Engineer: The target is putative gem-associated protein 7 from Aspidochirotida, possibly just one domain of it. Its site combines a helical face with an adjoining strand.

The target sequence is MNPNVNNTDQEDRAFLRRRFLQCLVAQRNEAAVFRMHNGLVVNAKFGTMDIDFLRIHVSALETPMGIVPEAIIRTRDIISFAFPSTP

The starting minibinder, 90 residues long, is MKVDFDEEEKEILKKFKGEIHLHIPVEGIKKLLEDEDGKEYISRMKPEFTDLKGNPIKVPITPEDIENNDLKEIIKIAVKKAAKILEELQ

Co-folded model of the target and the binder:
Amino acid sequence: MNPNVNNTDQEDRAFLRRRFLQCLVAQRNEAAVFRMHNGLVVNAKFGTMDIDFLRIHVSALETPMGIVPEAIIRTRDIISFAFPSTP
Amino acid sequence: MKVDFDEEEKEILKKFKGEIHLHIPVEGIKKLLEDEDGKEYISRMKPEFTDLKGNPIKVPITPEDIENNDLKEIIKIAVKKAAKILEELQ
């Protein structure tokens, strides 16, 4: 087996990581729905992620008290998030 | 997110209503960042459609679907899979 095969596996993982993160960056300012561990579903505009993916910056966060223009959501509090798409 | 569907995809979409929700698990992203095989964890991402009766249909995504496809392309792949799933439920 050629040693370059093992380097190719690491390169493939790094490429996928970079490409998928770039796909998420492309969703800046898109509507997003965050499903939280506490059972809440939160609507906001997706903003940016920090480099360690510990925090997501959002805008227009919907709360019962109104719209919060800027907010930070900790990824530890999120189960999943969704980008709604319309035909 | 706005996706430009072709005519075949538009015909399929008549069997569904509302928005398509592309659910992305935080665990999958964290595993990707830990330098593990991210394709497997990201493949747990599930586009969700709503049929005309209001039932959710979640479409499985494979590592192969994720390779070299952006999120809009993954949605287009999911439309065709959703049609197949709907046929199997009838």

How do they meet?

Analyst: All the structures and binding effects here are inferred by computation, not measured. The binder's first strand pairs with the target's, with binder I20, L22 and I24 making backbone hydrogen bonds to target S85, F83 and F81. Its second helix covers hydrophobic target residues, including F20 and F53, while binder D35 forms salt bridges with target R13 and R17.

Engineer: What does M1P do, at the binder's N-terminus?

Analyst: Computed binding goes down sharply. Methionine rests against target F83 and S85, and its backbone hydrogen-bonds to P84 and T86. With proline, the binder cannot be placed reliably. Trading a long, flexible side chain for a rigid ring may upset both kinds of contact. The starting sequence remains the working design.

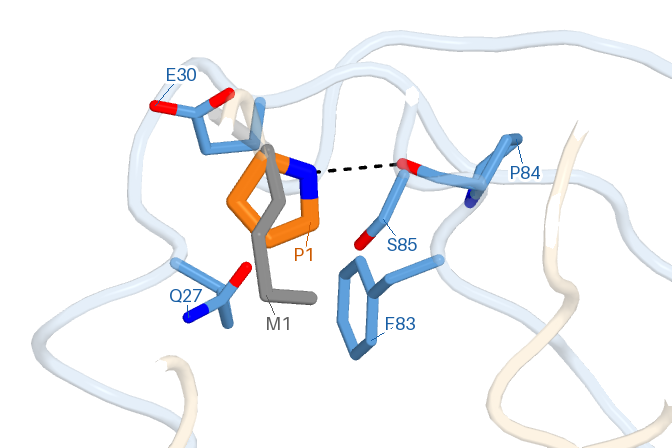
M1P near target F83, P84 and S85, with the old side chain in gray, the new one in orange and target residues in blue. Only one of the repeated predictions is pictured each time, with dashes for its possible hydrogen bonds; only those that persist from model to model count as bonds in the text.

Engineer: And E19G, in the loop before the binder's first strand?

Analyst: The modelled interaction gets weaker, so E19 stays. Glutamate lies against target P84 and T86, whereas glycine only grazes S85 and T86. Binder M1 picks up target Q27, but that apparently cannot offset the missing side chain and, perhaps, a looser entry into the strand.

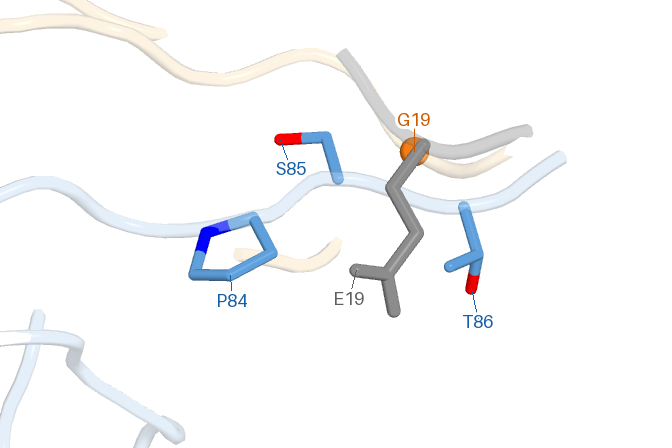
E19G beside target P84, S85 and T86.

Engineer: How does P25S, within that strand, fare?

Analyst: The predicted effect is neutral. Proline and serine alike only brush target I79 and S80, which may explain why either is tolerated. Elsewhere, binder I42 gains contact with target L16 and binder E67 with target F15, without a net benefit. The working design keeps proline.

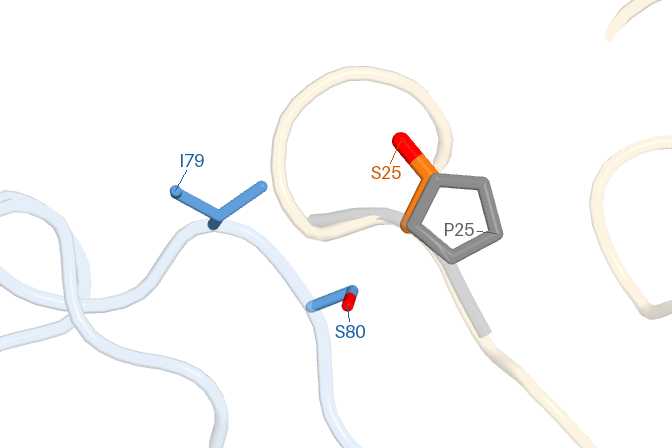
P25S beside target I79 and S80.

Engineer: The next candidate is L32I/G38Q, in the binder's second and third helices. What happens?

Analyst: The modelled interface improves, and both changes enter the working design. Leucine touches target L16, R17 and F20, while isoleucine keeps only F20. Glycine has no lasting contact, but glutamine reaches target R13 and L16 and hydrogen-bonds to the R13 backbone.

Nearby, binder I42 moves from target F20 to L16, which also gains binder P63 and loses binder K39. Glutamine's reach and polar tip offer a plausible explanation, but neither change appears alone, so the credit cannot be assigned.

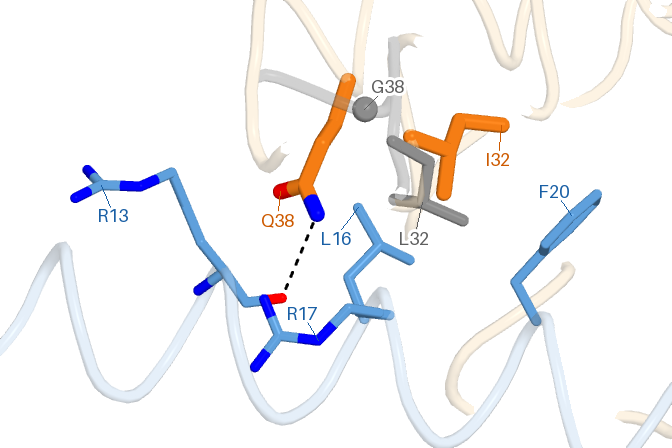
L32I/G38Q with target R13, L16, R17 and F20.

Engineer: What about L22M, in the binder's paired strand?

Analyst: Computed binding goes down, and L22 is retained. The backbone hydrogen bond to target F83 survives, although binder Q38 loses touch with target L16. The local contacts do not explain the result; branched leucine may simply support the strand better than flexible methionine.

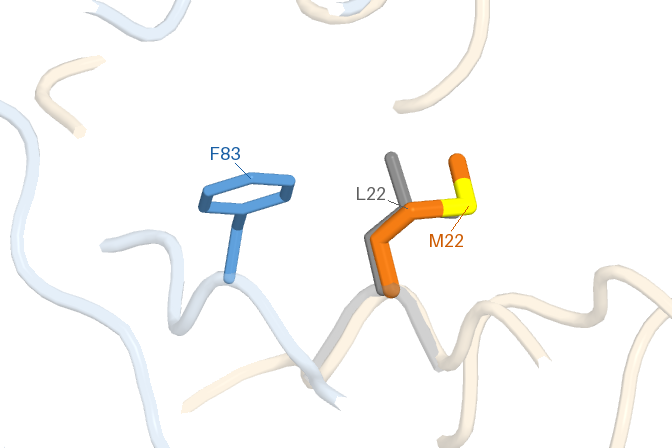
L22M beside target F83.

Engineer: Further along that strand, what does I24Y do?

Analyst: The modelled interaction gets stronger, so Y24 is carried forward. Tyrosine preserves isoleucine's backbone hydrogen bond to target F81 and its contacts with F81 and F83, then extends to target F20 and L24. The larger ring appears to bridge the target's strand and helix. Other contacts shift too: binder M1 gains a backbone hydrogen bond to target E30, and binder L71 trades target C23 for A26.

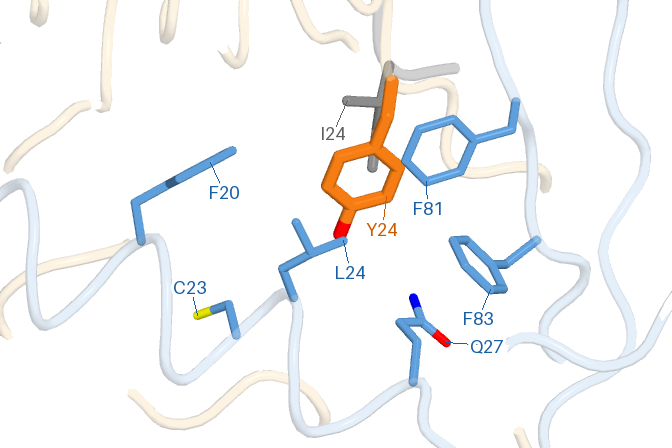
I24Y among target F20, L24, F81 and F83.

Engineer: And I20H, near the start of the same strand?

Analyst: The predicted effect is strongly negative, and the candidate is dropped. Histidine keeps isoleucine's backbone pairing with target S85 and even adds a hydrogen bond there. However, binder M1 and E67 lose their hydrogen bonds to target E30 and R19, and binder Q38 leaves target L16. A polar ring in place of a hydrophobic side chain may disturb how the whole binder sits.

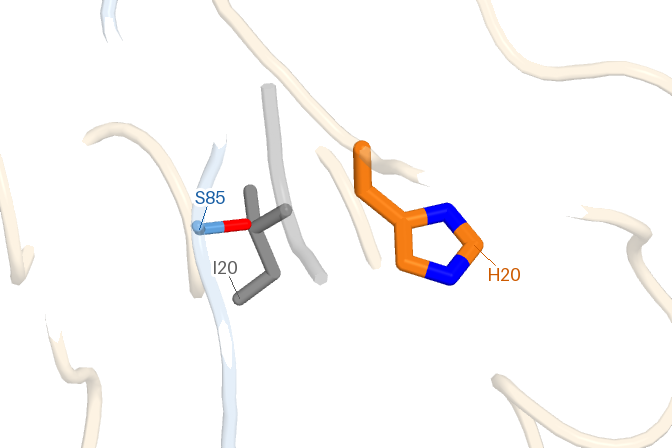
I20H beside target S85.

Engineer: What follows from I74P, in the binder's fifth helix?

Analyst: The modelled interface deteriorates severely. Isoleucine hardly meets target C23, yet the proline candidate has no dependable bound arrangement. Proline lacks the backbone NH that a helix uses for hydrogen bonding, so damage to the binder's own fold is a likely cause. I74 stays.

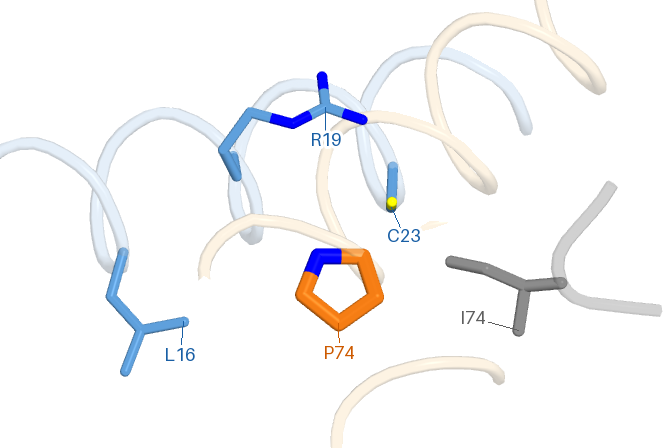
I74P laid onto the earlier design's pose, near target L16, R19 and C23.

Engineer: How about V26P/E67M, in the binder's second and fourth helices?

Analyst: Computed binding goes down, so neither change is kept. Valine contacts target F53, T75, I78, I79 and F81, with a backbone hydrogen bond to I79. Proline gains S80 but loses F53, T75 and that bond, consistent with its missing NH.

At binder position 67, methionine keeps target F15 and L16 and adds D12, but the backbone hydrogen bond to R19 disappears. Either change, or both, could be responsible.

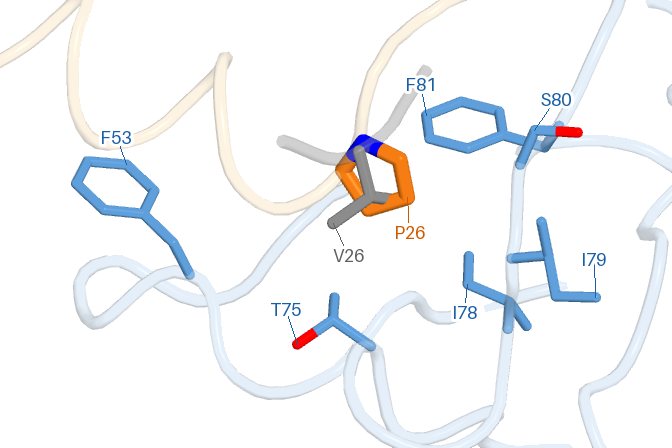
V26P with target F53, T75, I78, I79, S80 and F81.

Engineer: Back in the binder's strand, what does L22A give?

Analyst: A much weaker modelled interaction. Where leucine pairs with the backbone of target F83, alanine leaves the binder's placement uncertain. Since methionine also falls short, leucine's bulk and shape probably help hold the strand in position. It remains in the working design.

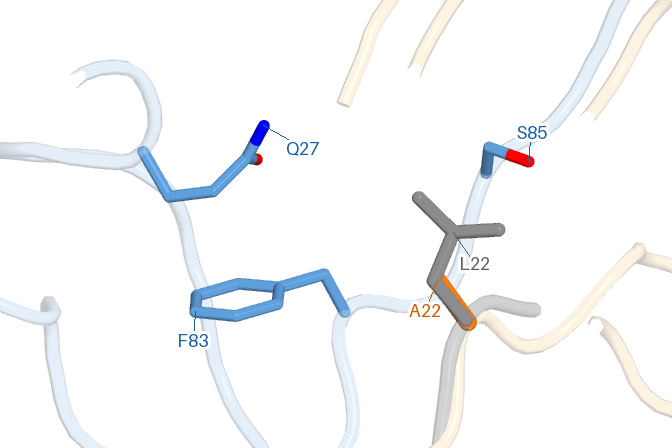
L22A near target Q27, F83 and S85.

Engineer: And V3F, in the binder's opening loop?

Analyst: Computed binding goes down steeply, so V3 stays. Valine only skims target T86 and P87, and with phenylalanine no trustworthy complex emerges. The large ring might crowd this end of the interface, though there are no reliable new contacts to confirm that.

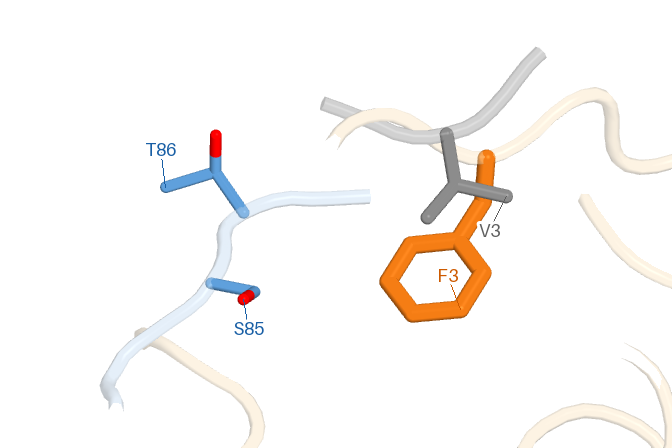
V3F near target S85 and T86.

Engineer: What does Q38H do in the binder's third helix?

Analyst: Its predicted effect is negative, and glutamine is kept. Both residues touch target R13 and L16 and hydrogen-bond to the R13 backbone, so those contacts do not explain the difference. The stiffer ring may shift the binder: its D35 stops resting on target R13 and its M1 on target E30, although its L71 regains target C23.

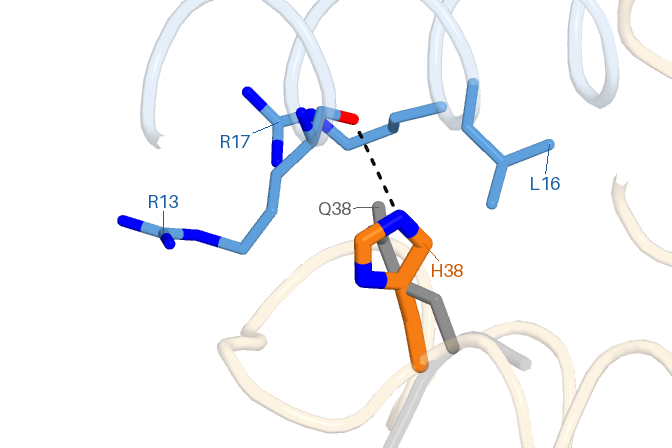
Q38H with target R13, L16 and R17.

Engineer: How does Y24H fare in the binder's strand?

Analyst: The modelled interface deteriorates markedly. Histidine maintains the backbone bond to target F81 and the contacts with F81 and F83, but gives up target F20 and L24. A smaller, more polar ring seems poorly suited to spanning this hydrophobic patch. The working design keeps tyrosine.

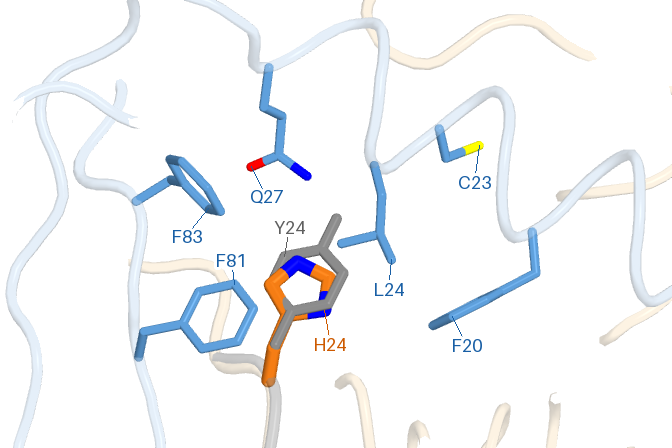
Y24H among target F20, L24, F81 and F83.

Engineer: What about I66F/E67K, neighbours in the binder's fourth helix?

Analyst: The modelled interaction gets far weaker, and both are discarded. Isoleucine lies against target L16 and R19, with a backbone hydrogen bond to R19; phenylalanine exchanges all that for F20 and C23. Lysine retains glutamate's contacts with target F15 and L16 and its backbone bond to R19. Binder Q38 and P63 also lose target L16.

The ring may displace the helix, or lysine's positive charge may be unwelcome near arginine. This candidate cannot separate the two.

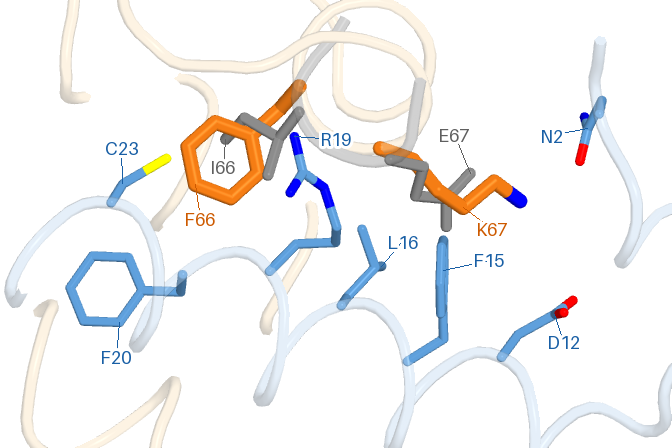
I66F/E67K with target F15, L16, R19, F20 and C23.

Engineer: And D35V, in the loop between the binder's second and third helices?

Analyst: The predicted effect is large and negative, so D35 stays. Aspartate sits against target R13 and forms a salt bridge with R17, whereas valine scarcely reaches either. Removing a negative charge beside these arginines is the likely cost.

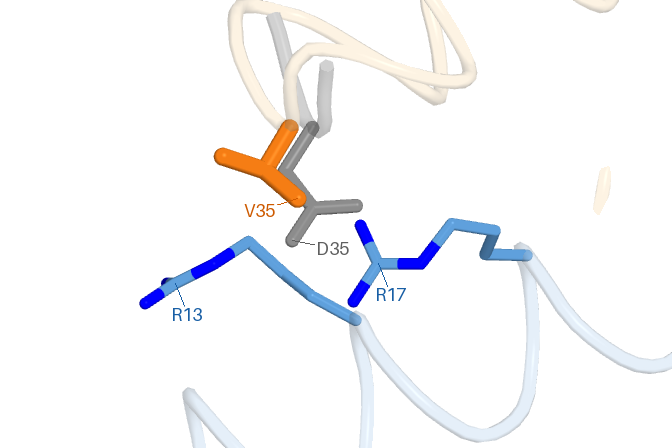
D35V beside target R13 and R17.

Engineer: What comes of I29V, in the binder's second helix?

Analyst: Computed binding goes up, and V29 joins the working design. Valine keeps isoleucine's contacts with target F20 and F53 but lets go of F81. Binder Y24 gains a hydrogen bond to target Q27 and binder D35 settles against target R17, while binder M1 loses its backbone bond to target T86. The smaller side chain may allow the surrounding residues to fit better.

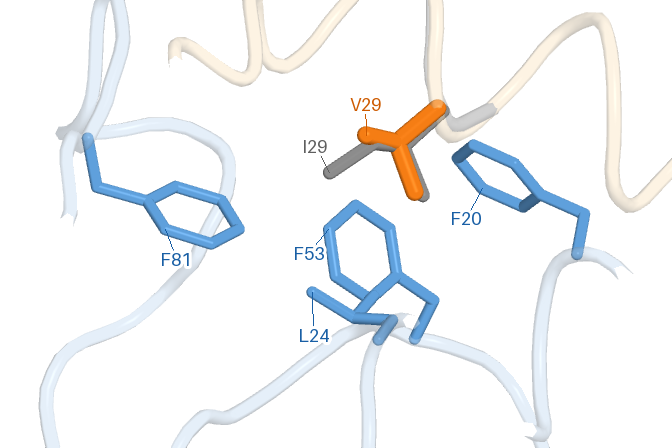
I29V among target F20, L24, F53 and F81.

Engineer: Which design is best overall?

Analyst: The one carrying I24Y/I29V/L32I/G38Q. Its computed binding is far above that of the start, and its interface is predicted with confidence.

Its sequence is MKVDFDEEEKEILKKFKGEIHLHYPVEGVKKILEDEDQKEYISRMKPEFTDLKGNPIKVPITPEDIENNDLKEIIKIAVKKAAKILEELQ

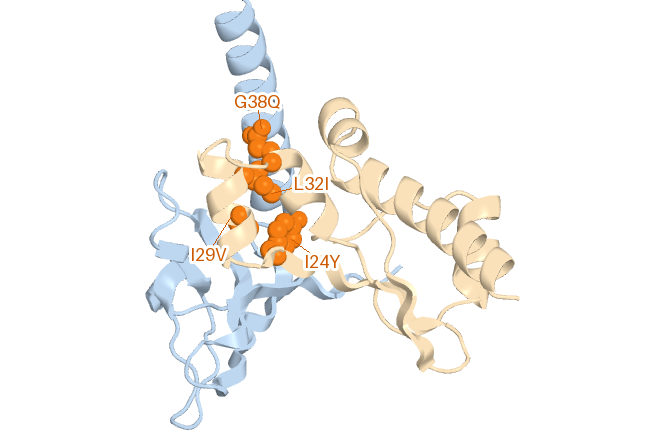
The whole final complex, with the target in pale blue, the binder in pale orange and side chains that differ from the start as orange spheres.

Engineer: So what does this target want from a binder?

Analyst: The predictions favor backbone pairing from binder positions 20, 22, 24 and 26 to target S85, F83, F81 and I79. Side chains matter even where the backbone makes the contact, with branched, hydrophobic I20 and L22 preferred. At binder position 24, they favor tyrosine, which spans target F20, L24, F81 and F83 and can hydrogen-bond to Q27. Beside it, compact valine suits position 29, while binder I32 and L33 help cover target F20 and F53.

Along the target's helix, the predictions favor a negative charge at binder position 35 facing target R17, and glutamine over histidine at 38, reaching the target's R13 backbone. Binder I66 and E67 cover target L16 and offer backbone hydrogen bonds to R19, though their separate contributions are unresolved.

They disfavor proline at binder positions 1 and 74, histidine at 20 and 24, glycine at 19, alanine or methionine at 22, a bulky ring at 3 and valine in place of the charge at 35. Even positions that hardly meet the target need care, probably because they hold the contacting residues in place.